# Reshaping a nanobody against a winged helix-turn-helix domain

The starting design is a nanobody whose CDR3 loop lies across the beginning, end and one helix of its target, a bacterial winged helix-turn-helix domain-containing protein. CDR1, CDR2 and the framework cover the neighbouring surface.

Target: MYLDYNNRIAFHKNRKINLTVKEFDILFFLASYPGQVFTHRQIYETVWGKEYFCDEGNVTAHIGHIRKKIELDPRNPVFIQTVRGIGYKFAKK

Starting nanobody: QVQLVESGGGLVQAGGSLRLSCAASGRTSSIVLVGWFRQAQGKEREFVATIYFSDGRTYYTNSVKGRFTISRDDATNTVYLQMNSLKPEDTAIYYCAAVGNPDSEDDEDDYVNNYWGQGTQVTVSS

Predicted starting complex, target first:
Amino acid sequence: MYLDYNNRIAFHKNRKINLTVKEFDILFFLASYPGQVFTHRQIYETVWGKEYFCDEGNVTAHIGHIRKKIELDPRNPVFIQTVRGIGYKFAKK
Amino acid sequence: QVQLVESGGGLVQAGGSLRLSCAASGRTSSIVLVGWFRQAQGKEREFVATIYFSDGRTYYTNSVKGRFTISRDDATNTVYLQMNSLKPEDTAIYYCAAVGNPDSEDDEDDYVNNYWGQGTQVTVSS
Repeated sequence: MYLDYNNRIAFHKNRKINLTVKEFDILFFLASYPGQVFTHRQIYETVWGKEYFCDEGNVTAHIGHIRKKIELDPRNPVFIQTVRGIGYKFAKK
Repeated sequence: QVQLVESGGGLVQAGGSLRLSCAASGRTSSIVLVGWFRQAQGKEREFVATIYFSDGRTYYTNSVKGRFTISRDDATNTVYLQMNSLKPEDTAIYYCAAVGNPDSEDDEDDYVNNYWGQGTQVTVSS
């Protein structure tokens, strides 16, 4: 999977994946540091550029939308992994 | 490629200050963001701060907000981490990491390019 930050474009198996700006920015941030666990707060504040307050559902909803677009089976994700009780990480290669 | 060299680590007493530098060389125009991470002995590496090159957005983990400042000097391709009011809990090896667009669309194993420095030790004595 290939991520072009300047154009906000993702490719997988030579197919363009249509992501919103926020979906792309979350995916890019997580993929930037494979294996690193990021909390909802860290993801939110990095991607939205503002202070986090009680908006965990927003990050979770965006992760769900990204998974539907990049995972073969969103219920068994292999790229964006949930670390229960902590947050999310991108899989190591 | 991009090479990163951290510097500025050392021994400092609690309440003191240090400024870390992350000097980038090579194909630095592809860099999108730089982050600082730290790893204390026996612990997992944790995120500290990041700066986006496009608009200068910065983000900090809660434990360092108000004490640490990440900044960039465009002319020298150097990112700084100014660390004030240091505590013994800040003792760790500090790593900078740069993230850029991949060089080729044909490599299915390339998500983004990331580059890590070798780390610089920060020790804060009580």

Numbering runs sequentially along each chain, and every change is in the binder. All structures, and all verdicts on whether binding rises, falls or holds, are computed rather than measured.

## Variant 1

Q: Would you expect G35→Y + Y52→V + E105→W to help this binder engage the target?

A: No, it should hinder engagement greatly, and no reliable pose emerges. Binder Y52 in CDR2 rests on target Y5 and T46, and E105 in CDR3 on target Y2. Valine may reach too little, while tyrosine at 35 may crowd target Y33.

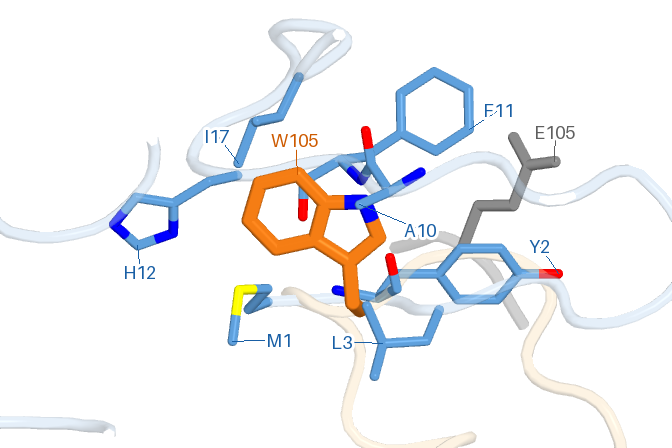
E105→W, laid onto the earlier pose near target Y2 and H12, with the old side chain gray, the new orange and the target blue. The close-ups each come from a single predicted structure, whose polar contacts are dashed; the description keeps to bonds found in a majority of the models.

## Variant 2

Q: With G35→F + S104→N + Y111→E as the only differences from the running best, would predicted binding remain the same?

A: No, it would fall sharply, leaving the placement uncertain. Binder G35 and S104 only graze the target, but Y111 in CDR3 lies against target M1, F79, F90 and K93. Glutamate probably suits that largely oily patch poorly.

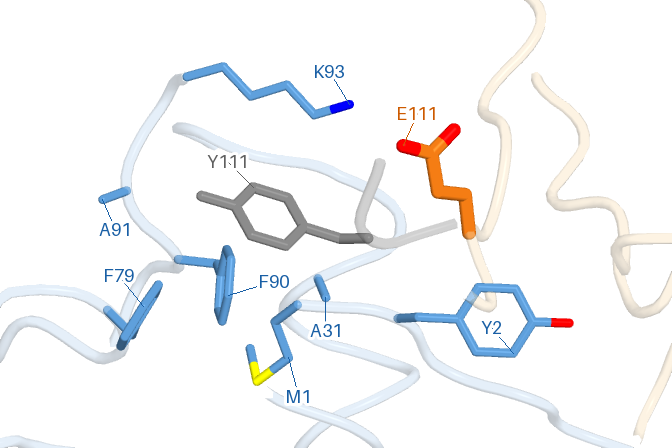
Y111→E, laid onto the earlier pose near target F79, F90 and K93.

## Variant 3

Q: Can the L33→F + S104→N + D110→W variant out-bind the running best?

A: Yes, it is predicted to, and becomes the running best. In CDR1, phenylalanine extends position 33's reach from target Y33 to F28, F29 and S32. In CDR3, position 110 trades a salt bridge with target K93 for tryptophan packing against target M1, L3, H12, L27, I70, F79 and F90. Binder N104 remains peripheral. Burying nonpolar surface plausibly explains the gain, though neither aromatic is tested alone.

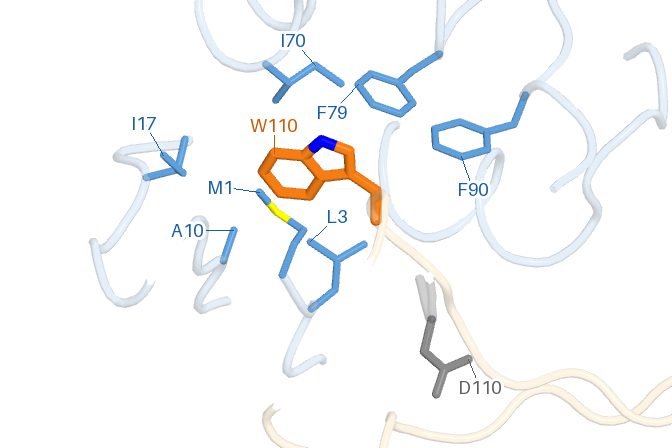
D110→W among target L3, I70, F79 and F90, with the old binder laid onto the new pose.

## Variant 4

Q: Is R57→L + P102→W predicted to bind better, worse or the same as the running best?

A: Much worse, with no dependable pose. Leucine removes the positive charge of CDR2's R57 near target R8, which sounds helpful. However, replacing binder P102, against target Y2, may loosen or crowd CDR3.

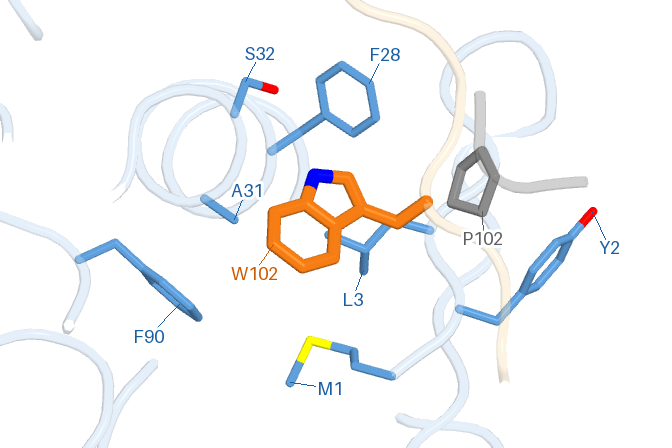
P102→W near target Y2, L3 and F28.

## Variant 5

Q: Does V112→P + N114→A reduce the binder's modelled hold on the target?

A: No, the predicted hold becomes firmer, making this the running best. Proline keeps CDR3 position 112 against target F28, A31 and S32 and adds L3. At 114, asparagine's hydrogen bond to the backbone of target S32 gives way to a backbone-to-backbone bond, and alanine touches target Y33. The smaller side chain may let the chains approach more closely.

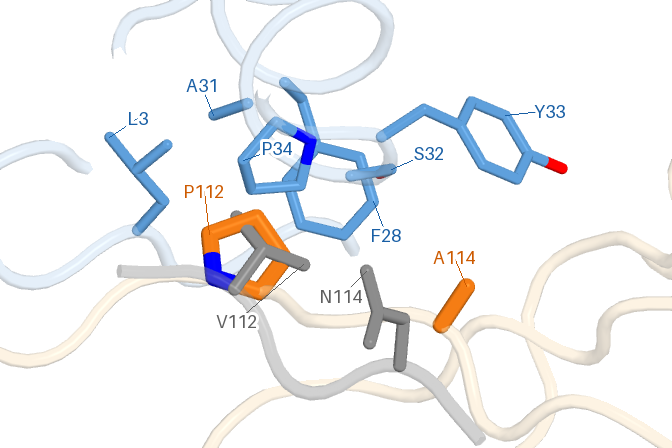
V112→P + N114→A near target F28, A31, S32 and Y33.

## Variant 6

Q: Does R57→S + Y59→F + Y111→R tend to improve or spoil predicted binding?

A: It spoils it badly, and the pose becomes doubtful. Binder R57 hydrogen-bonds to the backbone of target T46, a reach serine probably lacks, and Y59 lies on target Q42, E45 and T46. Arginine at 111 would also bring positive charge near target K93.

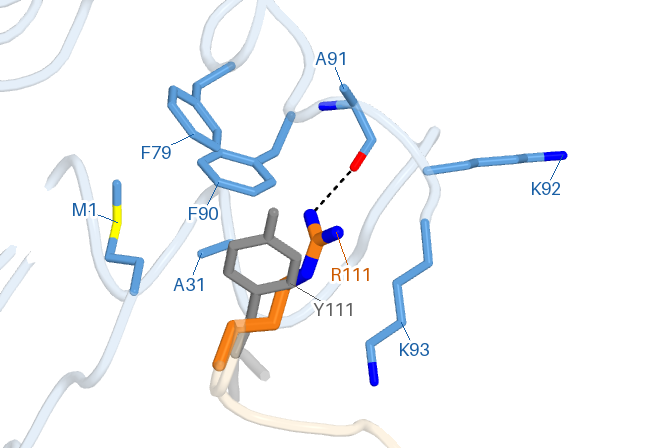
Y111→R near target F90 and K93.

## Variant 7

Q: Would you expect G100→L + N101→Q + P112→V to help engagement?

A: Yes, it should help, and it becomes the running best. Within CDR3, the longer glutamine keeps asparagine's hydrogen bond to the backbone of target Y5, adds one to that of L3, and touches D4. The restored valine loses target L3 but forms a backbone hydrogen bond with target A31, which proline cannot donate. Leucine, like the glycine it replaces, only brushes target F28. The added bonds may underlie the gain.

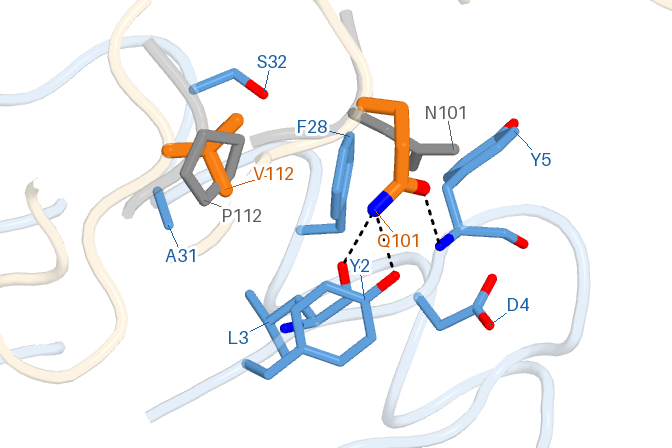
N101→Q + P112→V near target L3, D4, Y5 and A31.

## Variant 8

Q: With only Y52→L + D107→W + D109→Y differing from the running best, would predicted binding remain the same?

A: No, it would drop steeply, without a trustworthy pose. Binder Y52 hydrogen-bonds to the backbone of target T46, which leucine's side chain cannot do. Tyrosine may disrupt binder D109's bond to target H12, while D107 has no lasting contact to lose.

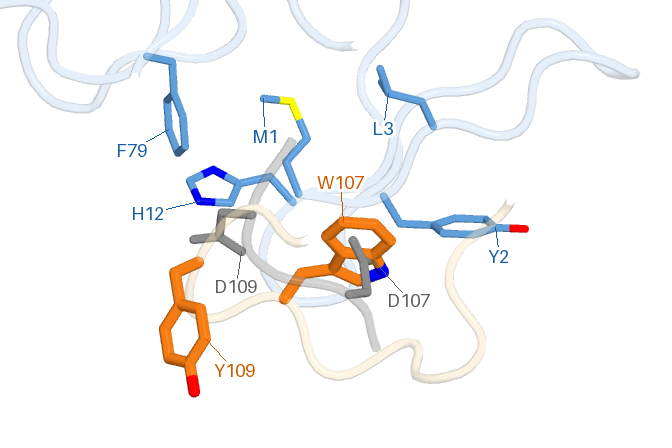
D109→Y + D107→W near target H12 and F79.

## Variant 9

Q: Can Y59→D + Y111→F out-bind the running best?

A: No, it is predicted to fall far short, with no clear placement. Aspartate replaces a packing ring with negative charge beside target E45. Phenylalanine keeps the ring at 111 but lacks the hydroxyl that probably bonds to the backbone of target A91. Either could be responsible.

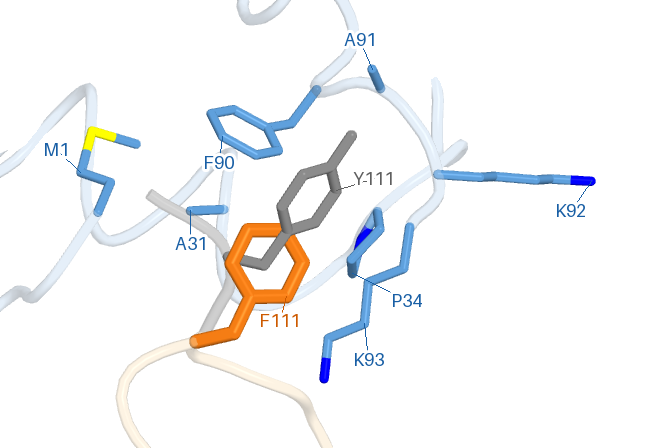
Y111→F near target P34, F90 and A91.

## Variant 10

Q: Is N104→S + W110→D + A114→L predicted to be better, worse or the same?

A: Far worse, and the pose is unresolved. Binder N104 now touches target Y2, but the likelier loss is W110, since aspartate cannot fill its hydrophobic site. Leucine may also crowd binder A114's place beside target S32 and Y33.

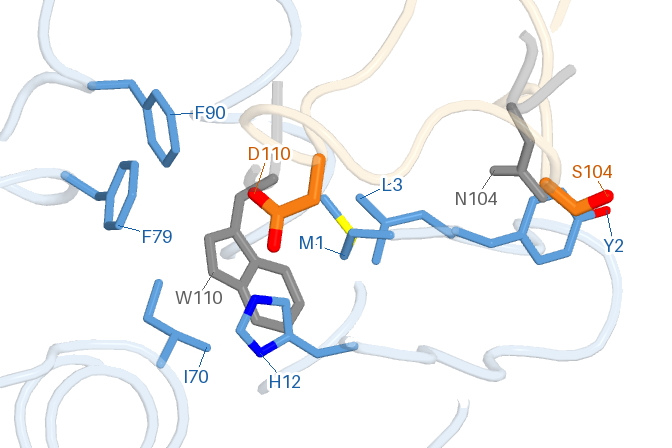
W110→D + N104→S, laid onto the earlier pose near target Y2, L3, I70 and F79.

## Variant 11

Q: Does R57→K + E108→D + A114→L reduce the modelled hold?

A: Yes, the predicted hold is greatly reduced, and no convincing pose remains. Charges are preserved, but the shorter side chains at 57 and 108 may miss target T46 and K93 respectively. Leucine at 114 again accompanies a loss, hinting at limited room.

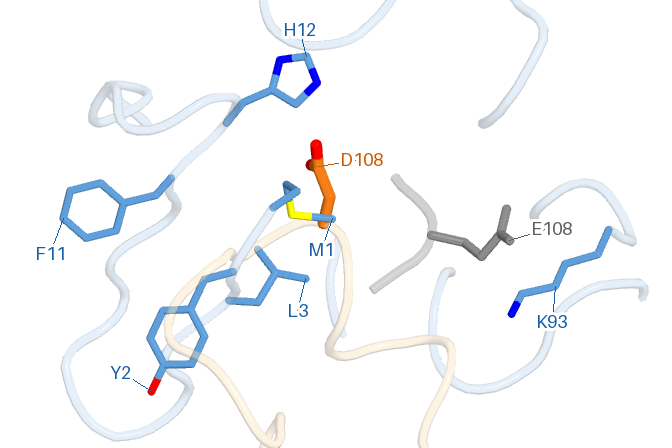
E108→D, laid onto the earlier pose near target M1 and K93.

## Variant 12

Q: Does R57→L + Y111→D tend to improve or spoil predicted binding?

A: It spoils it severely, leaving the arrangement uncertain. Leucine cannot supply arginine's hydrogen bond to target T46, and aspartate removes the ring lying against target P34, F79 and F90. Both losses are plausible causes.

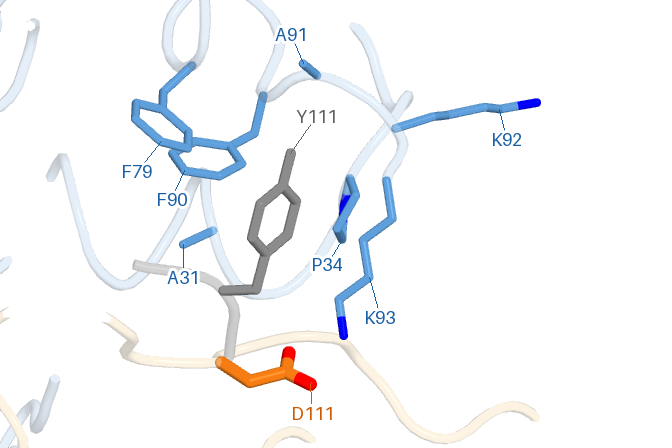
Y111→D, laid onto the earlier pose near target P34, F79 and F90.

## Variant 13

Q: Would you expect T50→E + V112→T + N113→P to help engagement?

A: No, it should hinder it greatly, with no credible pose. Binder V112 and N113 both bond to target A31 through their backbones, and proline may distort that pairing. Threonine adds polarity near target F28, and glutamate adds charge where CDR2's T50 skims target T46.

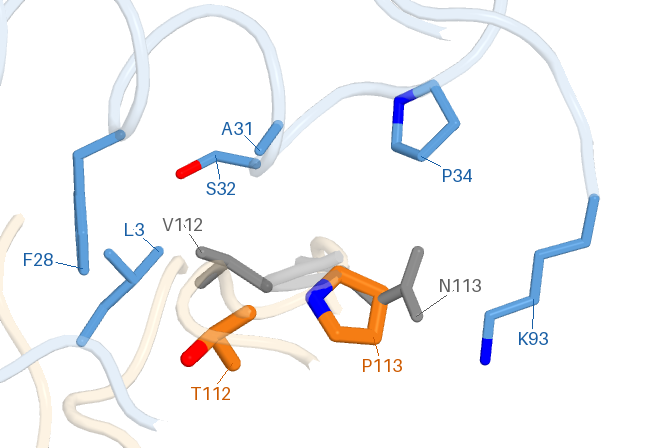
V112→T + N113→P, laid onto the earlier pose near target F28 and A31.

## Variant 14

Q: With only G35→S + V99→F + N113→G differing, would predicted binding remain the same?

A: No, it would decrease sharply, and the placement is unsure. Binder V99 in CDR3 sits against target F28, S32 and Y33, where phenylalanine may not fit. Serine adds bulk near target Y33, and glycine may loosen the backbone pairing with target A31.

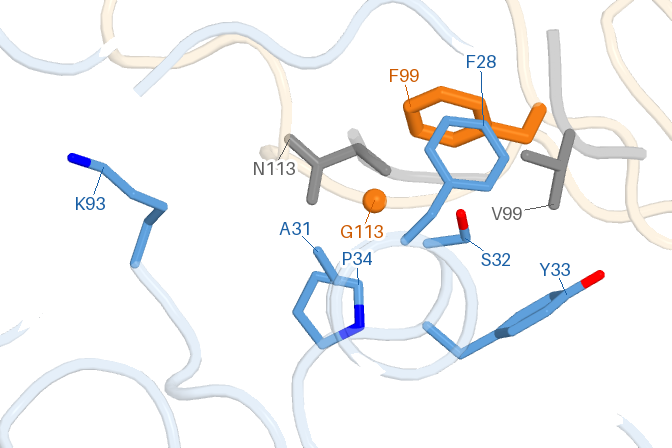
V99→F + N113→G near target F28, A31 and Y33.

## Variant 15

Q: Can G35→Y + V99→A + Q101→E out-bind the running best?

A: No, it is predicted to fall far short, without a settled pose. Tyrosine may crowd target Y33, while alanine would give up some of valine's packing. Glutamate cannot donate glutamine's hydrogen bonds and may repel target D4.

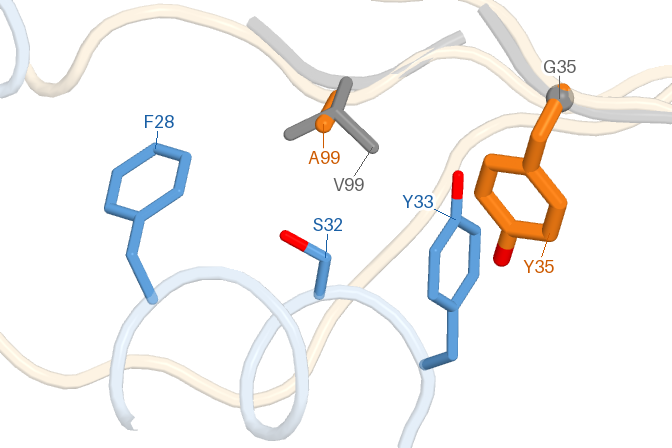
G35→Y + V99→A, laid onto the earlier pose near target F28, S32 and Y33.

## Variant 16

Q: Is T50→S + R57→Y + Y111→R predicted to be better, worse or the same?

A: Much worse, with no reliable pose. Binder T50 contributes little contact, so suspicion falls on losing R57's bond to target T46 and Y111's ring packing and bond to target A91.

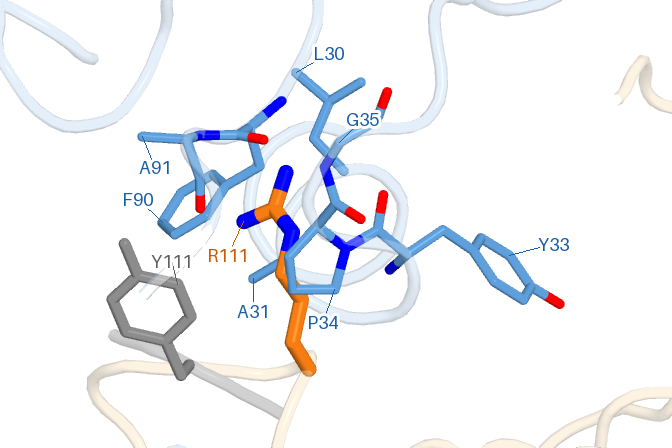
Y111→R, laid onto the earlier pose near target P34, F90 and A91.

## What this target wants

Variant 7 is the best overall, with a confidently modelled interface and predicted binding far above the start. It carries L33→F + G100→L + N101→Q + S104→N + D110→W + N114→A.

Final nanobody: QVQLVESGGGLVQAGGSLRLSCAASGRTSSIVFVGWFRQAQGKEREFVATIYFSDGRTYYTNSVKGRFTISRDDATNTVYLQMNSLKPEDTAIYYCAAVLQPDNEDDEDWYVNAYWGQGTQVTVSS

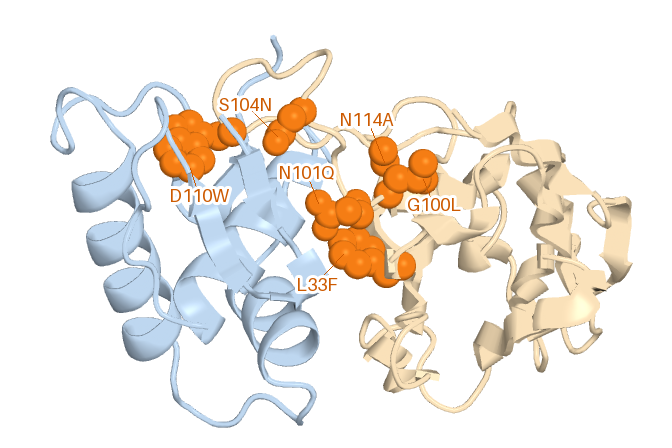
The final complex, with the target pale blue, the binder pale orange and side chains differing from the start as orange spheres.

The predictions favor aromatic anchors: binder W110 against target L3, L27, I70 and F79, binder F33 against target F28, F29 and Y33, and binder Y111 against target F90 and A91. They also favor a hydrogen-bond donor at 101, valine at 99, and compact residues at 112 and 114 that let the backbone pair with target A31 and S32. In CDR2, they support keeping Y52, R57 and Y59 around target T46.

They discourage replacing binder G35, putting charge at 110 or 111, adding bulk at 114, substituting proline at 113, and placing acids beside target D4 or E45. Every variant combines several changes, so these preferences for individual positions remain inferences.